The target is bacterial integration host factor subunit alpha.

Target sequence: MNKAHIVESLRRKFSSEGAGKPVQRPLFPEMQSRGLTKRRAAQIVDSLFEIIKGRLEKGEDVLITGFGRFKVRFKWARKGRHPQTGESIIIPSRKTVVFQASRKLKDKINGVEDKKPGARS

Starting nanobody, numbered sequentially along its chain: EVQLVESGGGVVQPGGSLRLSCAASGFDFDPEDMYWYRQAAGIERELIASIFFDGRTPDADSVKGRFTISRDNSENTMYLQMNSLRAEDTGLYYCVKALVWDIATGGHSSVWGQGTLVTVSS

The predicted pose of the binder on its target:
Amino acid sequence: MNKAHIVESLRRKFSSEGAGKPVQRPLFPEMQSRGLTKRRAAQIVDSLFEIIKGRLEKGEDVLITGFGRFKVRFKWARKGRHPQTGESIIIPSRKTVVFQASRKLKDKINGVEDKKPGARS
Amino acid sequence: EVQLVESGGGVVQPGGSLRLSCAASGFDFDPEDMYWYRQAAGIERELIASIFFDGRTPDADSVKGRFTISRDNSENTMYLQMNSLRAEDTGLYYCVKALVWDIATGGHSSVWGQGTLVTVSS
């Protein structure tokens, strides 16, 4: 699933039958929560990821409570091999990002009650 | 509240060994990536070793083969075994937990210990 698929999924979930069709009978004309447009869904998703990228670029981990944490890791330069030629090369130092699920997400996936911080094994 | 307390620093002769400890509290230690930094006089802090929650322990070339990082999750403690010490290893050693930005609150959390001084006198 890529960003465009996420945008489409959001649009579909918040659009009951397509753009402009009501999910339920509207109470008032000004209540136009009938659906999320493709353009607006894309803007929201783009903004979310740009915010996350900006923090990661600064070397900060990004915590999304109840979901997980994007972790910035530093990797030192090392000797390696060119993946296509097999030649010895220097792989330069870089930052990478990994994701770690929150405790609440791990517990939800495994069906375990949330525990006090000092009680884990 | 999150706390990191380093210990084990001291004065040692070149070629000697020290073992640094970092006692952690106030957070879930097991899933955390943890780090050792050092700072020599007149130099910016240098990341020298990492220990990831998955057990990998990448380190800087300047310490490779001489320093060993480890952790004991049952005691919430990280260690740095320092062997074959050199004068250039002199400095203040910090254990560190990553700076974390919370998207929901906009708050930051980062924790550095106070540091433990290592002096290699020749």

Nothing here is measured in a lab: every structure and every outcome is a computed prediction.

Does binding go up, go down or stay flat after H108L? Up, the prediction says, and this design becomes the running best. In the binder's CDR3, His108 hydrogen bonds to the target's Arg55 and Glu60, whereas leucine simply rests against Glu60. These contacts alone do not explain why giving up the hydrogen bonds helps.

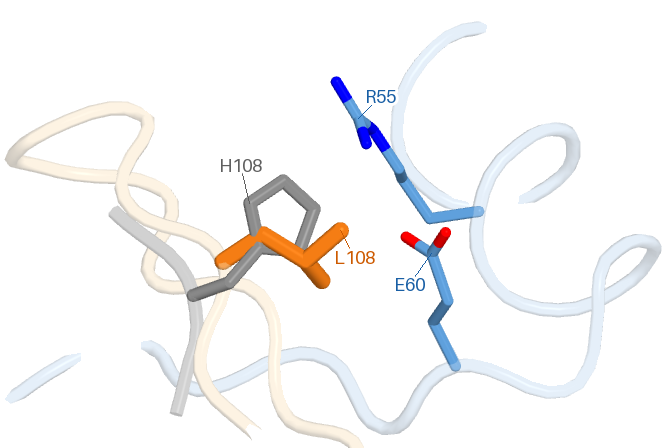
H108L beside target Arg55 and Glu60, with the old side chain gray, the new one orange and target residues blue. Throughout, dashed lines are the polar contacts of just the one model drawn; the text goes by what most predictions agree on, which may be fewer bonds.

How would we characterise the joint effect of D33E and F52Q? Very unfavourable: predicted binding suffers badly. The binder's Asp33, in CDR1, forms salt bridges with target Lys71 and Arg73, and its Phe52, in CDR2, lies against that same arginine. With a longer acid and an amide in their places, the binder cannot be placed reliably. Either edit could be responsible, and neither is kept.

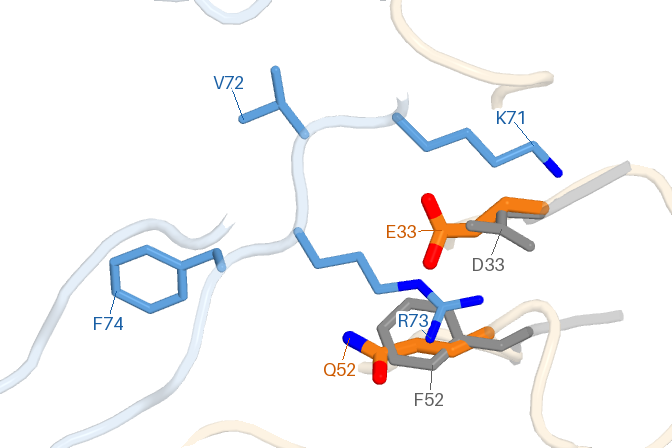
D33E and F52Q, laid onto the earlier design's pose, near target Lys71, Val72, Arg73 and Phe74.

Does the W101I design bind less well than the running best? Yes, far less well in the prediction, so tryptophan stays. In CDR3, Trp101 nestles against target Ile51, Arg55 and Val62, while its backbone hydrogen bonds to that of target Asp61 and Leu63. Isoleucine yields no trustworthy arrangement of the complex, perhaps because a short, branched side chain cannot cover the surface that a flat ring does.

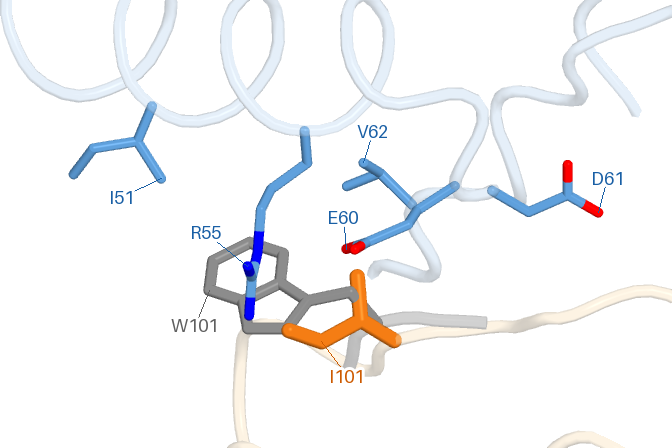
W101I with target Ile51, Arg55, Glu60, Asp61 and Val62.

Is the interaction likely to be reinforced by L99N? Yes, it is predicted to be reinforced, and the edit is carried forward. Like leucine, asparagine at this CDR3 position touches target Glu60 and pairs its backbone with target Asp61. Next door, the binder's Val100 gains contact with target Leu63, so the benefit may come from a small settling of the loop.

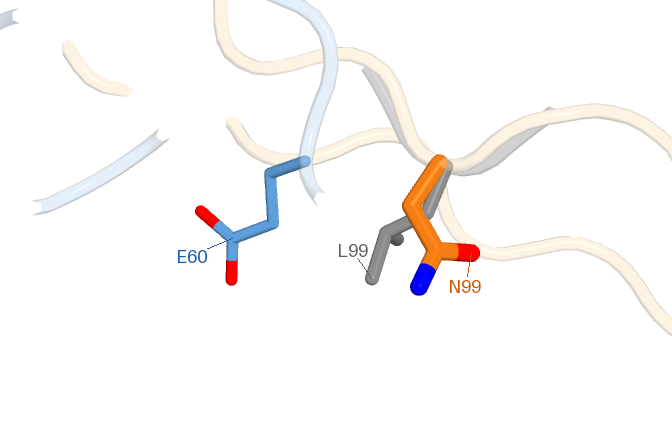
L99N next to target Glu60.

If we introduce E32Y and F53I, should we expect the binder to improve? No, expect a decline, and both are set aside. In CDR1, Glu32 has a salt bridge to target Arg69, which tyrosine only grazes. In CDR2, isoleucine preserves phenylalanine's contact with target Gln100. The binder's Pro31 also shifts a backbone hydrogen bond from target Lys71 to Arg69, and its Val100 leaves that arginine. The lost charge pair is a plausible cause, though the edits are not tested separately.

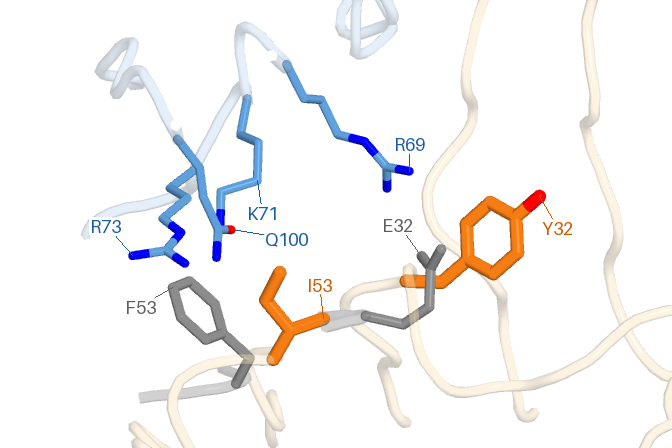
E32Y and F53I among target Arg69, Lys71, Arg73 and Gln100.

Up, down or flat: where does binding go after W101Y? About flat, as modelled, so the running best keeps tryptophan. Tyrosine retains the backbone bonds to target Asp61 and Leu63 and still leans on Arg55. It loses target Ile51 and Val62, although the binder's Ile103 picks up the latter. Set beside the isoleucine result, this suggests that an aromatic ring is what matters here.

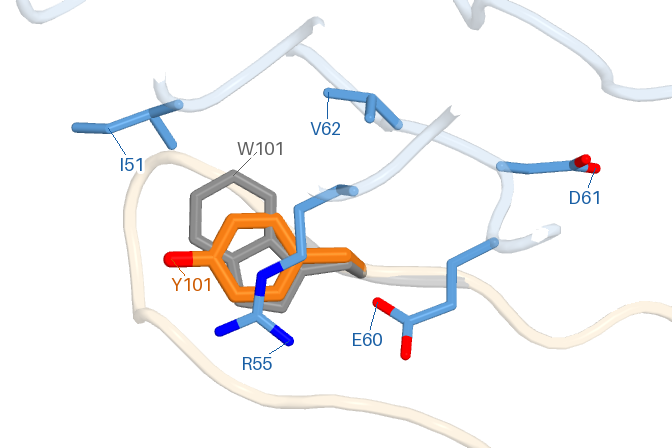
W101Y with target Ile51, Arg55, Glu60, Asp61 and Val62.

What is the effect of I103Y on binding? Strongly unfavourable in the prediction, and the edit is dropped. Ile103 of CDR3 fits against target Ile52 and Ile64 and makes a backbone hydrogen bond with target Leu63. With tyrosine, no dependable binding geometry emerges. This hydrophobic patch may have no room for a large ring with a polar tip.

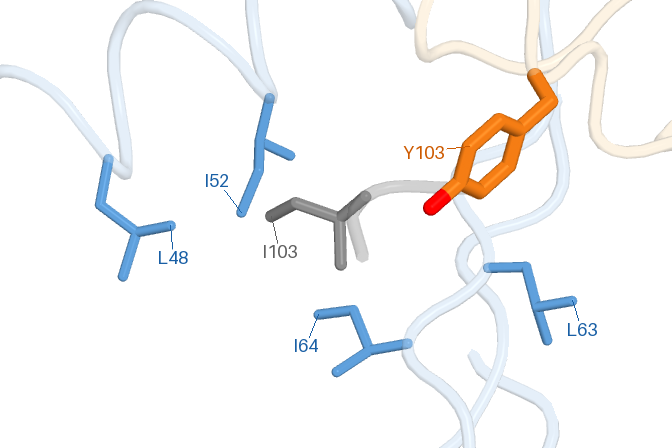
I103Y, laid onto the earlier design's pose, near target Leu48, Ile52, Leu63 and Ile64.

Does a design with D102N and L108D bind less well than the running best? Yes, it is predicted to, and neither CDR3 edit is kept. Binder residue 102 only brushes target Leu63 and Thr65 in either form. Asp108 loses leucine's contact with target Glu60 and finds no lasting partner, while the binder's Ile103 slips off target Ile52. Repulsion between the new aspartate and Glu60 is a reasonable guess, but the pair of edits cannot establish it.

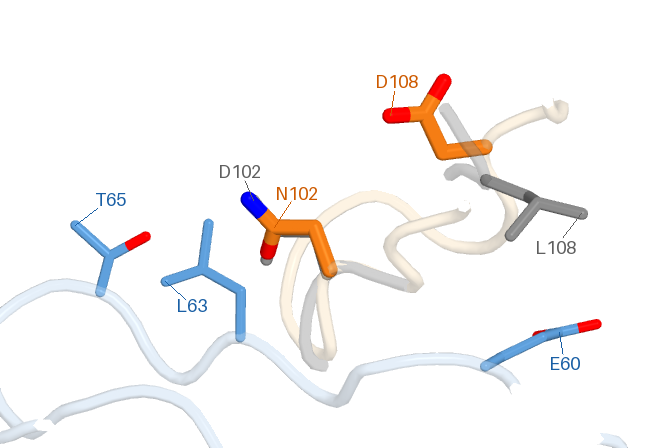
D102N and L108D with target Glu60, Leu63 and Thr65.

Are P58V and N99Q likely to reinforce the interaction? No, they are expected to undermine it, so the running best stands. Valine in CDR2 meets target Trp76 as proline does, and glutamine in CDR3 keeps asparagine's contact with target Glu60 and its backbone bond to Asp61. With the same partners before and after, the decline goes unexplained.

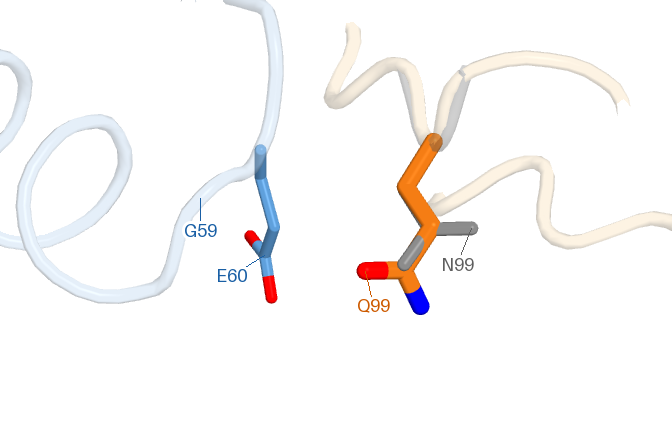
N99Q beside target Gly59 and Glu60.

Should we expect improvement from D59T with L108M? No, expect a decline, and neither edit goes forward. Residue 59 in CDR2 hardly reaches target Trp76 as either aspartate or threonine, and methionine sits against target Glu60 as leucine does. The binder's Val100 does lose target Leu63, but we cannot assign that, or the outcome, to one edit.

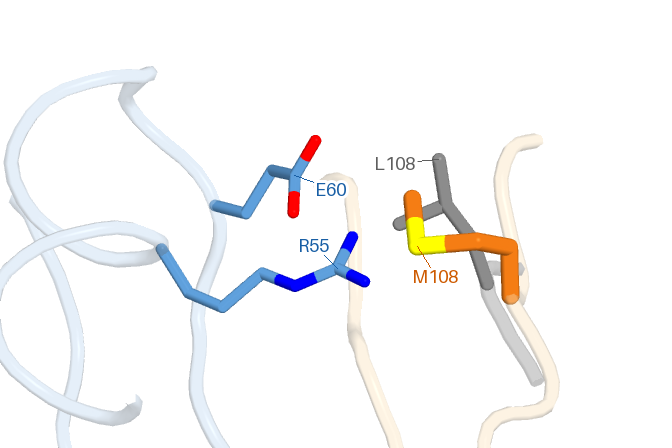
L108M near target Arg55 and Glu60.

Is binding up, down or flat after P31R and R56D? Predicted binding is up, and both edits join the running best. In CDR2, Arg56 sits near the like charge of target Arg73, whereas aspartate forms a salt bridge with target Lys75. In CDR1, Arg31 keeps proline's backbone bond to target Lys71, adds hydrogen bonds to target Gln100 and the Ala101 backbone, and lies along Gln100 and Arg103, despite the positive charge of target Arg103 and Lys106.

Elsewhere, the binder's Asp28 and Asp30 gain salt bridges to target Arg103, although its Asp33 loses the bridge to Lys71 and its Lys97 approaches the like-charged Arg69. Better charge matching and added hydrogen bonds may both contribute, so neither edit gets sole credit.

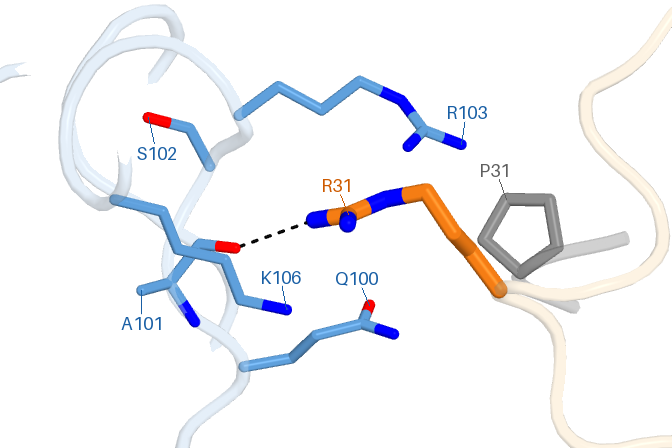
P31R with target Gln100, Ala101, Ser102, Arg103 and Lys106.

How should we describe the effect of D33Y? Unfavourable: computed binding suffers, and aspartate stays. The binder's Asp33 has a salt bridge to target Arg73, while tyrosine rests on target Lys71 instead. The binder's Asp56 takes up Arg73, but CDR1 loses its bridges to target Arg103 and its backbone bond to Gln100. The aspartate may therefore help position the whole loop.

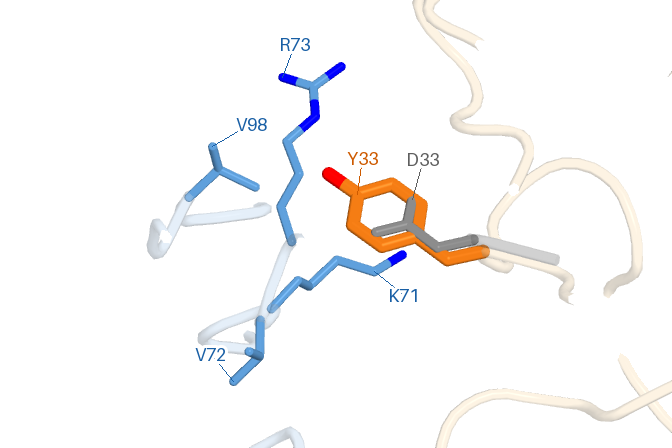
D33Y among target Lys71, Val72, Arg73 and Val98.

Does the L108N design bind less well than the running best? Yes, less well as modelled, so leucine remains. Leucine lies against target Glu60, whereas asparagine only skims Glu60 and Arg55. Looser contact may be the cost, even though the binder's Asp33 regains its salt bridge to target Lys71.

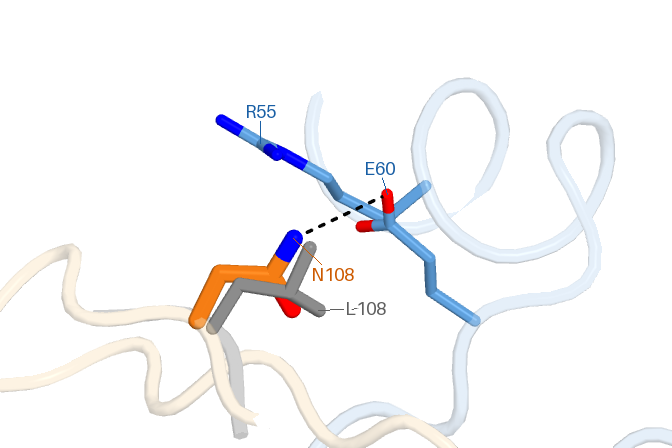
L108N beside target Arg55 and Glu60.

Is I103S likely to strengthen the interaction? No, it is predicted to undermine it severely, and it is not kept. Serine lacks the hydrophobic bulk that isoleucine sets against target Ile52 and Ile64, and the binder's placement becomes uncertain. Since tyrosine also fares badly, the site seems to prefer a medium-sized, nonpolar side chain.

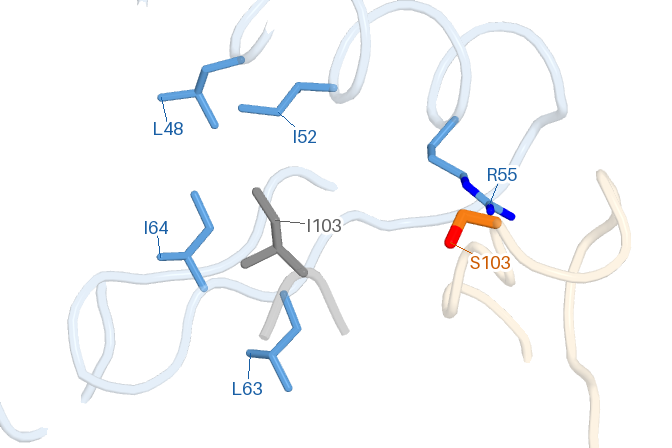
I103S, laid onto the earlier design's pose, near target Leu48, Ile52, Arg55, Leu63 and Ile64.

If we introduce D33N, should the binder improve? No, expect a steep decline, which leaves the running best unchanged. Asparagine gives up the salt bridge to target Arg73 and scarcely meets Lys71. As with tyrosine, the binder's Asp56 picks up Arg73 while CDR1 loses its bridges to target Arg103 and its backbone bond to Gln100. Because asparagine has nearly the shape of aspartate, the missing charge is the likely cause.

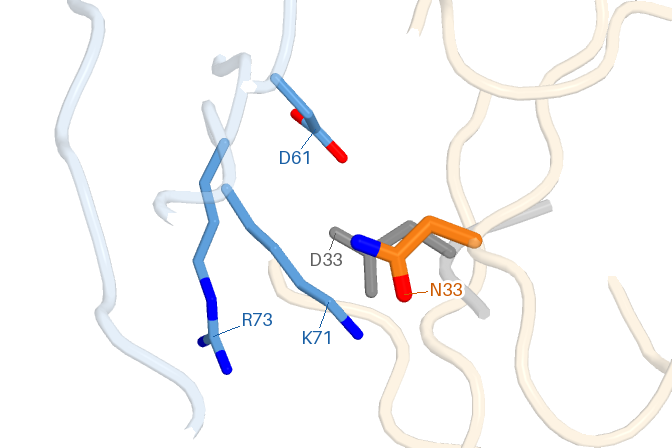
D33N with target Asp61, Lys71 and Arg73.

After D30E, does binding rise, fall or hold? It is predicted to hold about level, and the edit is not adopted. Either acid at this CDR1 position forms a salt bridge with target Arg103, whose flexible side chain can presumably accommodate the extra length.

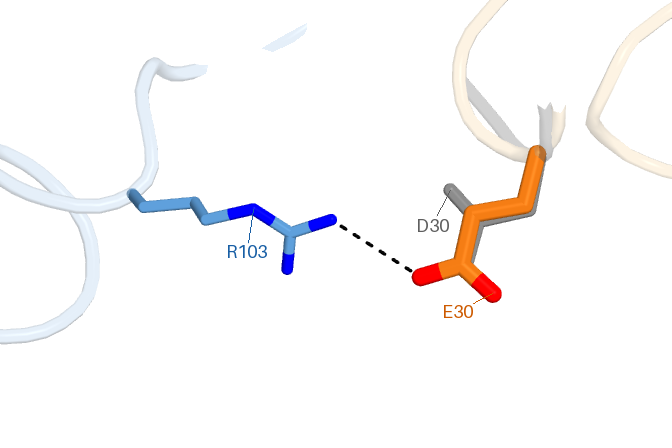
D30E next to target Arg103.

How would we characterise the effect of P58D? Favourable: predicted binding improves, giving a new running best. Proline in CDR2 touches target Trp76. Aspartate keeps that contact, adds target Lys75 and hydrogen bonds to the Trp76 backbone, which proline's side chain cannot do and which may explain the gain. Meanwhile, the binder's Phe53 gains target Val98, its Val100 loses target Leu63, and its Asp33 switches from target Arg73 to Lys71, coming near the like-charged Asp61.

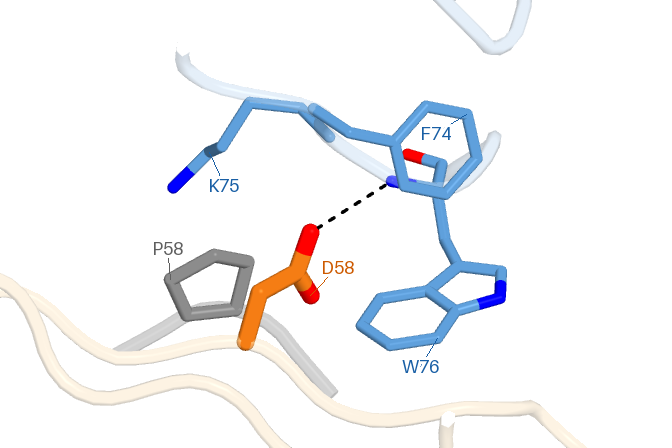
P58D with target Phe74, Lys75 and Trp76.

Does the L108S design bind less well than the running best? No, about as well in the prediction, and leucine is retained. Serine trades leucine's packing against target Glu60 for hydrogen bonds to Arg55 and Glu60, and the binder's Trp101 gains contact with that glutamate. Histidine has the same partners yet ranks below leucine, so hydrogen bonding alone does not account for this position's preferences.

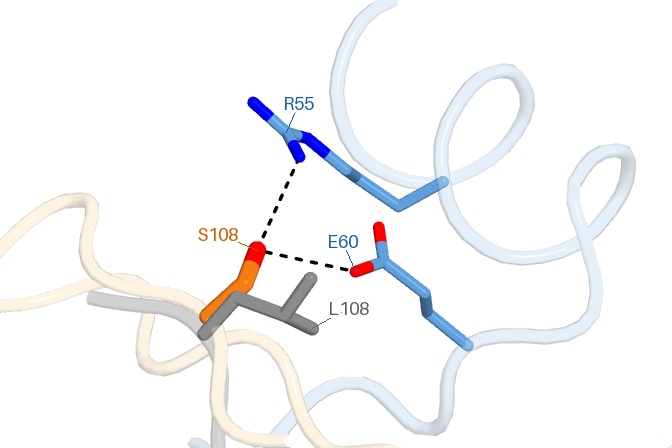
L108S beside target Arg55 and Glu60.

The best design overall carries P31R, R56D, P58D, L99N and H108L, and is predicted to bind far better than the start, with a confidently modelled interface.

Its sequence: EVQLVESGGGVVQPGGSLRLSCAASGFDFDREDMYWYRQAAGIERELIASIFFDGDTDDADSVKGRFTISRDNSENTMYLQMNSLRAEDTGLYYCVKANVWDIATGGLSSVWGQGTLVTVSS

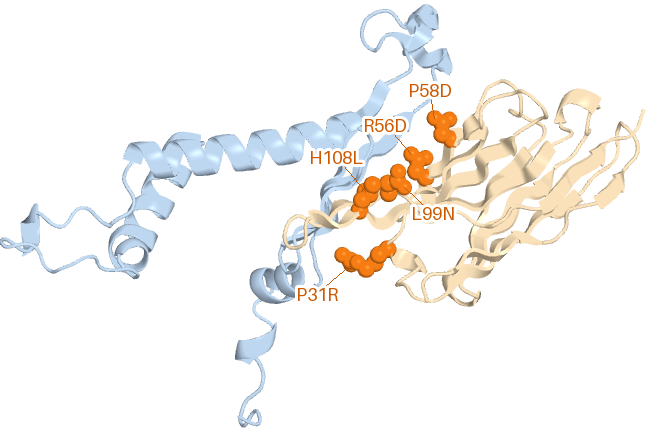
The whole final complex, with the target pale blue, the binder pale orange and side chains that differ from the start as orange spheres.

What, then, does this target want from a binder? The predictions favour a CDR3 whose backbone, at positions 99, 101 and 103, pairs with the target strand at Asp61 and Leu63. They favour asparagine at binder position 99, an aromatic ring at 101 against target Arg55, and isoleucine at 103 against target Ile52 and Ile64. At binder position 108, leucine and serine serve about equally.

Across the target's basic surface, they favour acids in CDR1 and CDR2. The clearest cases are the binder's Asp33, near target Lys71 and Arg73, and its Asp58, beside target Lys75 and Trp76. Support for the binder's Glu32 and Asp56, and for its Arg31, comes only from paired edits. The predictions argue against removing the charge at binder position 33, replacing the ring at 101 with isoleucine, putting tyrosine or serine at 103, or using histidine or asparagine at 108.